# Nanobody substitutions against a Micrococcales glycosyl hydrolase family protein

The target was a glycosyl hydrolase family protein from Micrococcales: MAPHRGWTPREGVVEATVSACPDPGFLTAVWLVGVEDASPDDSGEITVAELFGDRVGPAASTVRCGVKAVNDPRLVTDLADVDLPVDATRPHRYAAAWGEEGVGLYVDGRLVHAVGQTLRYPLQLLVDLFELPGLDGDAGPRDPAAYPRTARVHEVRAWRSPPRPSLPG

The starting nanobody, numbered sequentially along the chain, was: QVQLVESGGGLVRPGGSLRLSCAASGSTFSFSLMGWYRQAPGKQRELVARINVFGKTEYADSVKGRFTISRDNAKNAVYLQMNSLKPEDTAVYYCNADAELYPDEQYWGQGTQVTVSS

The two are predicted to dock like this:
Amino acid sequence: MAPHRGWTPREGVVEATVSACPDPGFLTAVWLVGVEDASPDDSGEITVAELFGDRVGPAASTVRCGVKAVNDPRLVTDLADVDLPVDATRPHRYAAAWGEEGVGLYVDGRLVHAVGQTLRYPLQLLVDLFELPGLDGDAGPRDPAAYPRTARVHEVRAWRSPPRPSLPG
Amino acid sequence: QVQLVESGGGLVRPGGSLRLSCAASGSTFSFSLMGWYRQAPGKQRELVARINVFGKTEYADSVKGRFTISRDNAKNAVYLQMNSLKPEDTAVYYCNADAELYPDEQYWGQGTQVTVSS
């Protein structure tokens, strides 16, 4: 019996509804990473959203998204920091659509970054909360009651094909 | 609020050319799909050409080889070069932009008339 592996598509759409961690020392990340079974070169990543706790807030938030080559020599890293008038600590939808033509990165269904290269190997979806040493300027221990150290995943959806427009009726 | 504004329509003789332009305003995001549709009197609106953010195109069979769609992603603009025009190309041409992940959410211009007549 071959090992069971979760959903690892070579193309498709992934959407995660996420509330970012507001703690300045933390990074909320939604990303796809290459499954390296066939080759260590299949290491590329699609950064669906990286949300730094010190760059999110009620008036505006910065979303980092794009493609990271890692060890894949066929890729060129193309990450963008996109400033949006949204509070990323509240629920928002972060999506990537990838296929033969490239990778689209979306916030709340709207394209915010496009990368004209793609990953042609199986990918695995990850959602993580990372603590980043020194991000808060080495101020010492935080008051947890002032800055909750949580991110929430409200929903994850996936489908096989990027959306195509239909002819209006 | 997103607004699409078409320009470049007009009256032209058979065999002539026109270039349509459409620009989107009121948005800081790009559209994954932009295109042109047309509607003649008494007929349903039909796709003419569409182009995605990566430059891949699709054309109606009736215009292949005569029409060329292009876009400028930085300007949120789309263009249709129409060559070798025929009377059958007479229609109101509508610019369309799609918010993409949710294909039922589309934006439309008000239309520009193209008339191909002697």

All structures and binding effects here came from computer prediction, not from experiments.

## Phenylalanine 29 to valine

The first mutant changed phenylalanine 29 to valine in the binder's CDR1, where the ring had rested against target Arg110. It was predicted to bind more weakly than the starting design, which remained the running best.

The nanobody repositioned, with Val29 meeting target Gly109. Binder Ser30 gained a backbone hydrogen bond to that glycine, while binder Val53 lost target Ala114. Valine was probably too short to replace the ring's contact with the arginine.

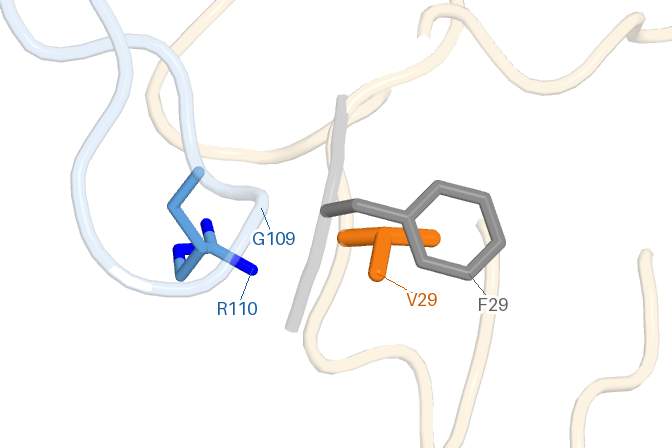
Phenylalanine 29 to valine near target Gly109 and Arg110, with the old side chain gray, the new one orange and target residues blue. Throughout, dashed lines are the polar contacts of just the one model drawn; the text goes by what most predictions agree on, which may be fewer bonds.

## Serine 32 to tyrosine

Binder Ser32, also in CDR1, only grazed target Tyr106 and Leu111. Changing serine 32 to tyrosine gave a much poorer predicted binder, and the substitution was dropped.

The complex could not be modelled reliably. One possibility was that this binding arrangement left too little room for a large ring.

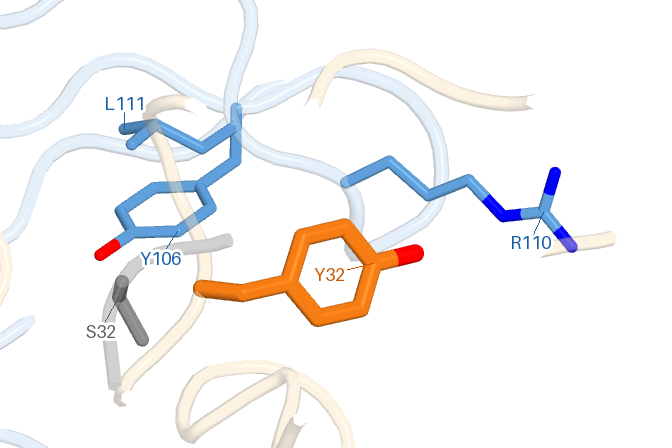
Serine 32 to tyrosine, overlaid on the earlier pose beside target Tyr106, Arg110 and Leu111.

## Substitutions at 31, 103, 105 and 107

This mutant combined phenylalanine 31 to leucine in CDR1 with proline 103 to glycine, glutamate 105 to aspartate and tyrosine 107 to lysine in CDR3. Binder Phe31 had brushed target Leu111, Pro103 had skimmed the target's Pro163–Pro165 loop, and Tyr107 had lightly met target Arg110. Binder Glu105 had no consistent partner.

Predicted affinity increased, and all four substitutions were carried forward in the new running best.

In a shifted pose, Leu31 settled against target strand residues Leu111, Val112 and His113. Binder Asp105 formed a salt bridge with target Arg110, while Gly103 and Lys107 made no lasting contact. Binder Glu100 and Tyr102 gained packing against target Arg110 and Pro163, respectively, and binder Phe29 and Val53 lost contacts. Both the hydrophobic fit and the charge pair were plausible contributors, but this mutant could not separate them.

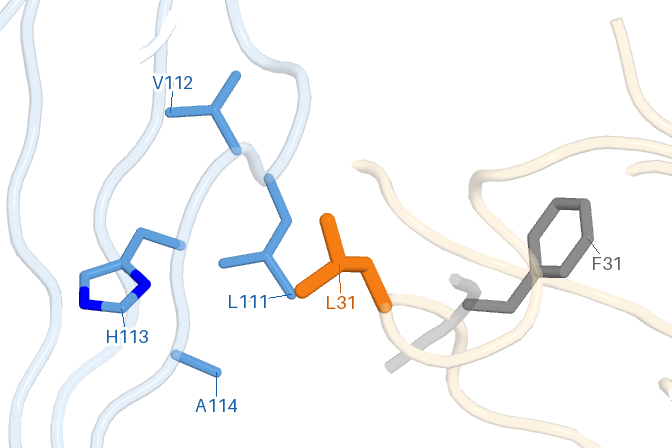
Phenylalanine 31 to leucine beside target Leu111, Val112, His113 and Ala114.

## Substitutions at 31, 58, 99 and 101

Next came leucine 31 to methionine, glutamate 58 to threonine, alanine 99 to methionine and leucine 101 to valine. Binder Leu31 lay along target Leu111–His113, and Glu58 in CDR2 had no regular contact. In CDR3, Ala99 made a backbone hydrogen bond to target Leu111. Binder Leu101 made another to target Gly109 and nestled against Val13, Tyr106 and Gly109.

Together they were predicted to destabilize the complex severely, and none was kept. No trustworthy structure emerged. Altering three contact residues at once may have spoiled the fit, though no single substitution could be blamed.

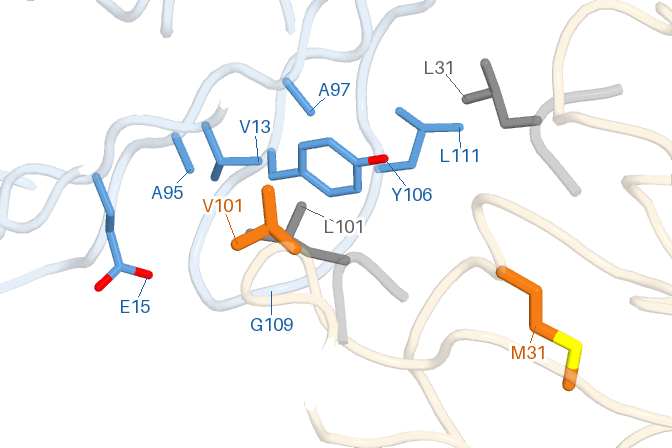
Leucine 101 to valine and leucine 31 to methionine, with target residues including Val13, Tyr106, Gly109 and Leu111.

## Leucine 31 to phenylalanine

Changing leucine 31 to phenylalanine restored the original residue where the binder met target Leu111, Val112 and His113. The mutant was predicted to bind more weakly, so leucine stayed.

The ring made only glancing contact with Leu111, and the nanobody moved. Binder Phe29, Val53 and Phe54 recovered earlier contacts, but Ala99 lost its backbone hydrogen bond, Glu100 its packing against target Arg110, and Leu101 its contact with target Val13. This reversion isolated Leu31 as a contributor to the earlier gain, probably because its shape let CDR1 and CDR3 seat together.

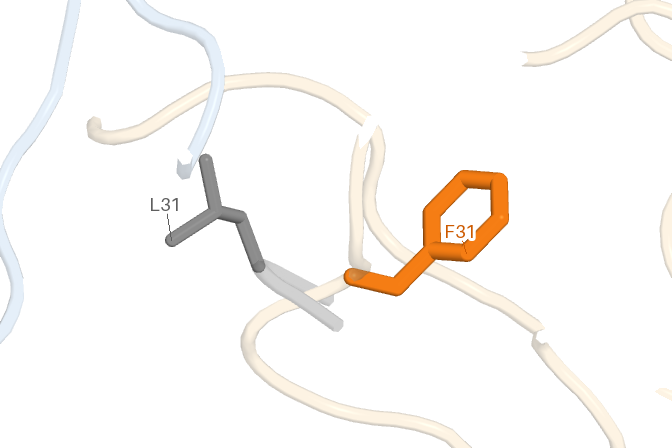
Leucine 31 to phenylalanine, with no target residue near enough to be drawn.

## Leucine 31 to tyrosine

The binder's contact with target Leu111–His113 was varied again with leucine 31 to tyrosine. Predicted affinity decreased sharply, and the running best was unchanged.

There was no dependable pose to inspect. Tyrosine presumably shared phenylalanine's awkward shape here, with the added burden of a hydroxyl needing water or a hydrogen-bond partner.

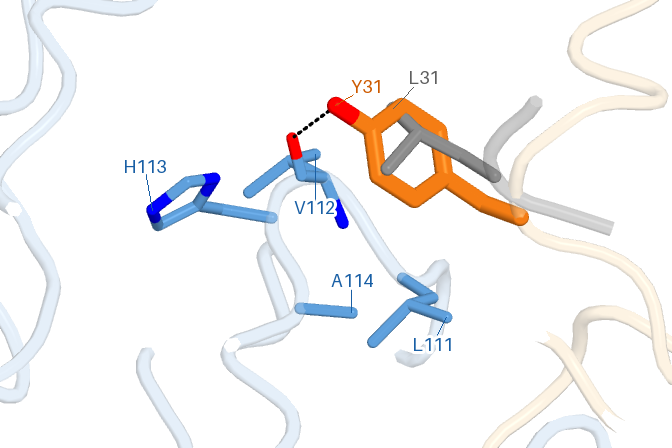
Leucine 31 to tyrosine near target Leu111, Val112, His113 and Ala114.

## Arginine 50 to asparagine

In the running best, binder Arg50 in CDR2 had no persistent contact with the target. Arginine 50 to asparagine was predicted to be harmless but offered no clear gain, and it was not adopted.

Asn50 found no partner either, suggesting that this position contributed little in the current pose.

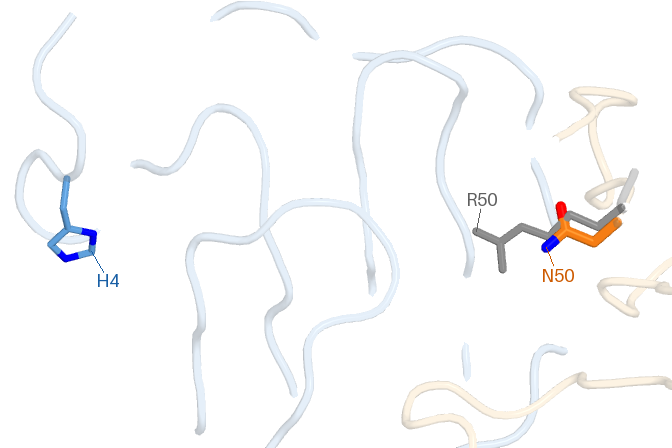
Arginine 50 to asparagine, shown with target His4.

## Leucine 31 to glutamine

Leucine 31 to glutamine put a polar amide where the binder's hydrocarbon side chain had met target Leu111, Val112 and His113. This mutant was a far poorer predicted binder and was discarded.

Of those partners, Gln31 retained only Leu111. As the pose changed, binder Val53 and Asp105 gained some packing, but Ala99's backbone hydrogen bond, Glu100's salt bridge to target Arg110 and Leu101's contact with target Val13 disappeared. Since glutamine is close to leucine in size, the site appeared to need nonpolar character as well as a suitable shape.

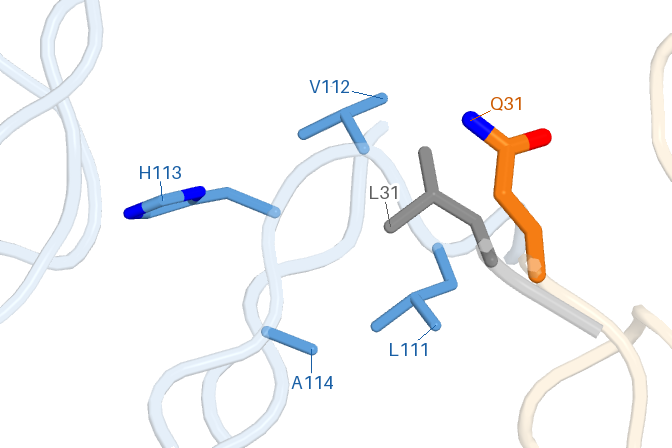
Leucine 31 to glutamine beside target Leu111, Val112, His113 and Ala114.

## Aspartate 104 to glutamate

Aspartate 104 to glutamate lengthened a binder CDR3 side chain that had no stable target partner. Predicted affinity was essentially unchanged, and Asp104 was retained.

Glu104 also stayed unengaged. Binder Asp105 lost its salt bridge with target Arg110, Glu100 lost packing against that arginine, and Tyr102 lost target Pro163. Those contacts may therefore have been worth little.

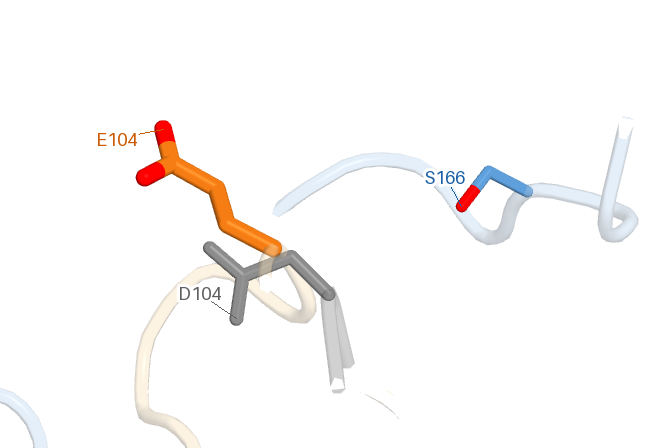
Aspartate 104 to glutamate, shown with target Ser166.

## Substitutions at 33, 50, 54 and 100

This mutant carried leucine 33 to histidine, arginine 50 to glutamate, phenylalanine 54 to tyrosine and glutamate 100 to glutamine. Binder Leu33 and Arg50 had no sustained contacts. Phe54 in CDR2 lay against target Glu101, Gly102, Ala114, Val115 and Gly116, and binder Glu100 leaned on target Arg110 and formed a salt bridge with it.

The combination was predicted to be very harmful and was rejected. The model could not place the nanobody with confidence. A hydroxyl added to the well-surrounded Phe54 was one suspect, but the other substitutions could not be excluded.

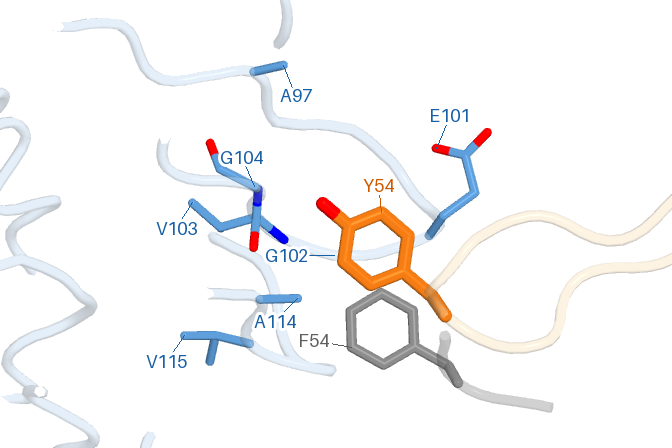
Phenylalanine 54 to tyrosine among target residues including Glu101, Gly102, Val103, Ala114 and Val115.

## Serine 32 to tyrosine in the Leu31 background

Serine 32 to tyrosine was tried again, now in a binder whose Ser32 had no consistent target contact. The mutant was predicted to bind more tightly and became the running best.

Tyr32 formed a hydrogen bond with target Arg110. The same substitution had been strongly unfavorable in the starting design, so the intervening change of pose had probably given the ring room and brought a partner within reach.

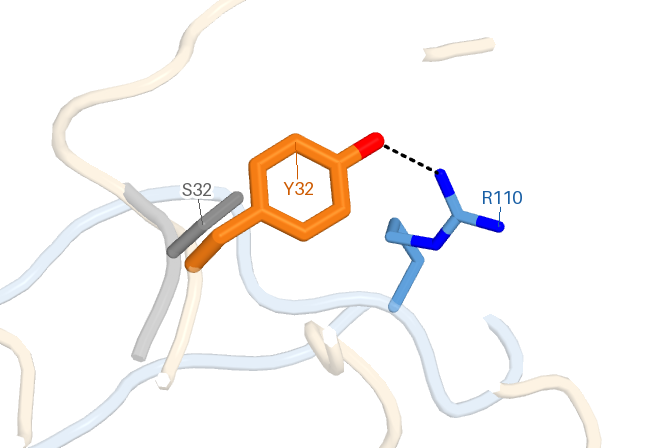
Serine 32 to tyrosine beside target Arg110.

## Glutamate 100 to serine

Glutamate 100 to serine shortened and neutralized the binder CDR3 residue that lay against target Arg110 and formed a salt bridge with it. The substitution was predicted to be helpful and joined the running best.

Ser100 merely brushed target Tyr106 and Gly109, so the contacts did not explain the gain. Perhaps desolvating and constraining the glutamate had cost more than its salt bridge returned.

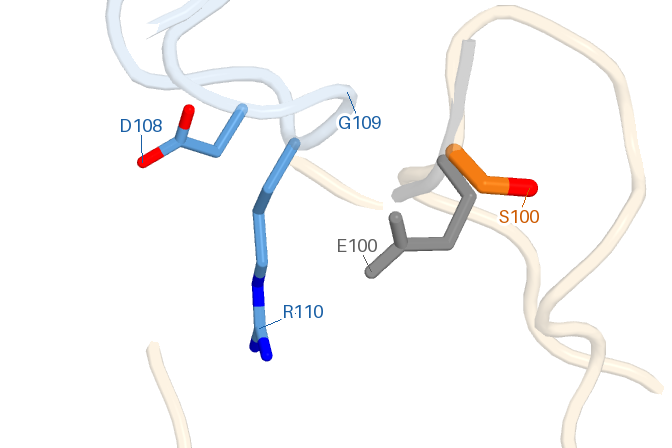
Glutamate 100 to serine near target Asp108, Gly109 and Arg110.

## Tyrosine 32 to lysine

Binder Tyr32 was hydrogen-bonded to target Arg110. With tyrosine 32 to lysine, predicted affinity decreased, and tyrosine was kept.

Lys32 brought a positive charge near the positive arginine. Repulsion and the missing hydrogen bond likely outweighed a hydrogen bond gained between binder Asn52 and target Glu101.

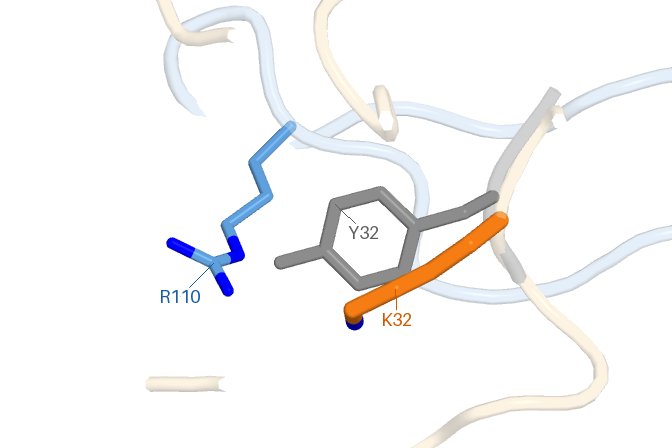
Tyrosine 32 to lysine beside target Arg110.

## Alanine 99 to proline

Alanine 99 to proline altered the binder residue whose backbone bonded to target Leu111. The mutant was predicted to bind about as well as the running best and did not replace it.

Pro99 preserved the hydrogen bond, presumably through its carbonyl since proline lacks a backbone NH, and added contact with target Arg110. The pose moved, binder Val53 reached target Leu111, and binder Asp105 paired with Arg110. These additions brought no evident benefit.

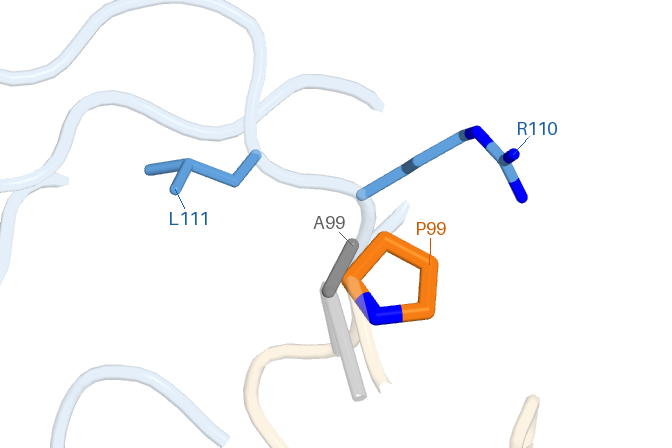
Alanine 99 to proline beside target Arg110 and Leu111.

## Leucine 101 to phenylalanine

Leucine 101 to phenylalanine enlarged the binder residue that sat against target Val13, Tyr106 and Gly109 and made a backbone hydrogen bond to Gly109. This was predicted to destabilize the complex, so Leu101 remained.

Phe101 kept those interactions and also reached target Glu15, Ala95, Trp159 and Pro163, while the nanobody shifted. The wider contact did not account for the loss, although the ring may have crowded the site.

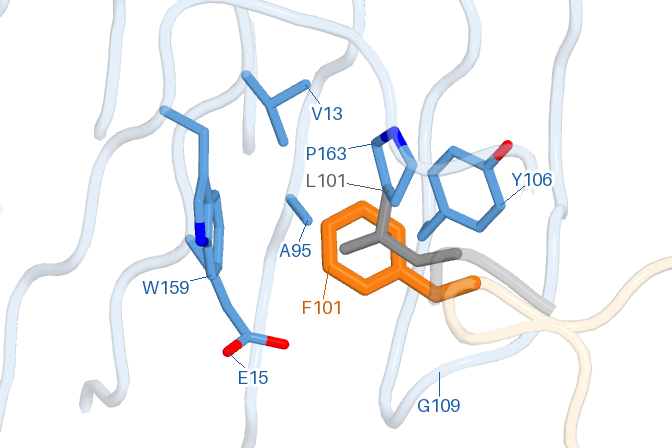
Leucine 101 to phenylalanine among target Val13, Glu15, Ala95, Tyr106, Gly109, Trp159 and Pro163.

## The overall best design

The best design was the one produced by glutamate 100 to serine: QVQLVESGGGLVRPGGSLRLSCAASGSTFSLYLMGWYRQAPGKQRELVARINVFGKTEYADSVKGRFTISRDNAKNAVYLQMNSLKPEDTAVYYCNADASLYGDDQKWGQGTQVTVSS

It differed from the start at Leu31, Tyr32, Ser100, Gly103, Asp105 and Lys107. It was a much better predicted binder, with a confidently modelled interface.

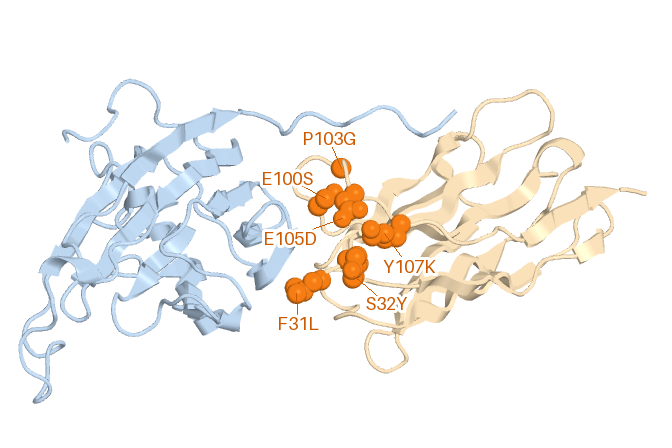
The final complex, with the target pale blue, the binder pale orange and side chains differing from the start shown as orange spheres.

## What this target wanted from a binder

The predictions favored medium-sized aliphatic side chains at two binder positions: Leu31 against target Leu111 and Val112, and Leu101 against target Val13, Tyr106 and Gly109. Backbone hydrogen bonds from binder Ala99 and Leu101 to target Leu111 and Gly109 accompanied that packing. Around target Arg110, the preferred design used neutral hydrogen-bond partners, binder Ser27 and Tyr32, and a small serine at binder position 100. Tyr32 helped only after the pose had changed.

Binder Phe54 covered target Glu101, Gly102 and Ala114–Gly116, and binder Lys56 formed a salt bridge with that glutamate. Binder Tyr102 hydrogen-bonded to target Glu15 and touched Pro163, while framework Trp108 met target Pro168. None of these binder residues was varied alone, so their side-chain requirements remained untested. Binder positions 50 and 104 tolerated the single substitutions tried.

The predictions argued against aromatic rings or glutamine at binder position 31, phenylalanine at 101 and positive charge at 32. Extra contacts and salt bridges did not reliably improve predicted binding, and a good fit along the target's Gly109–Val112 stretch appeared to matter more.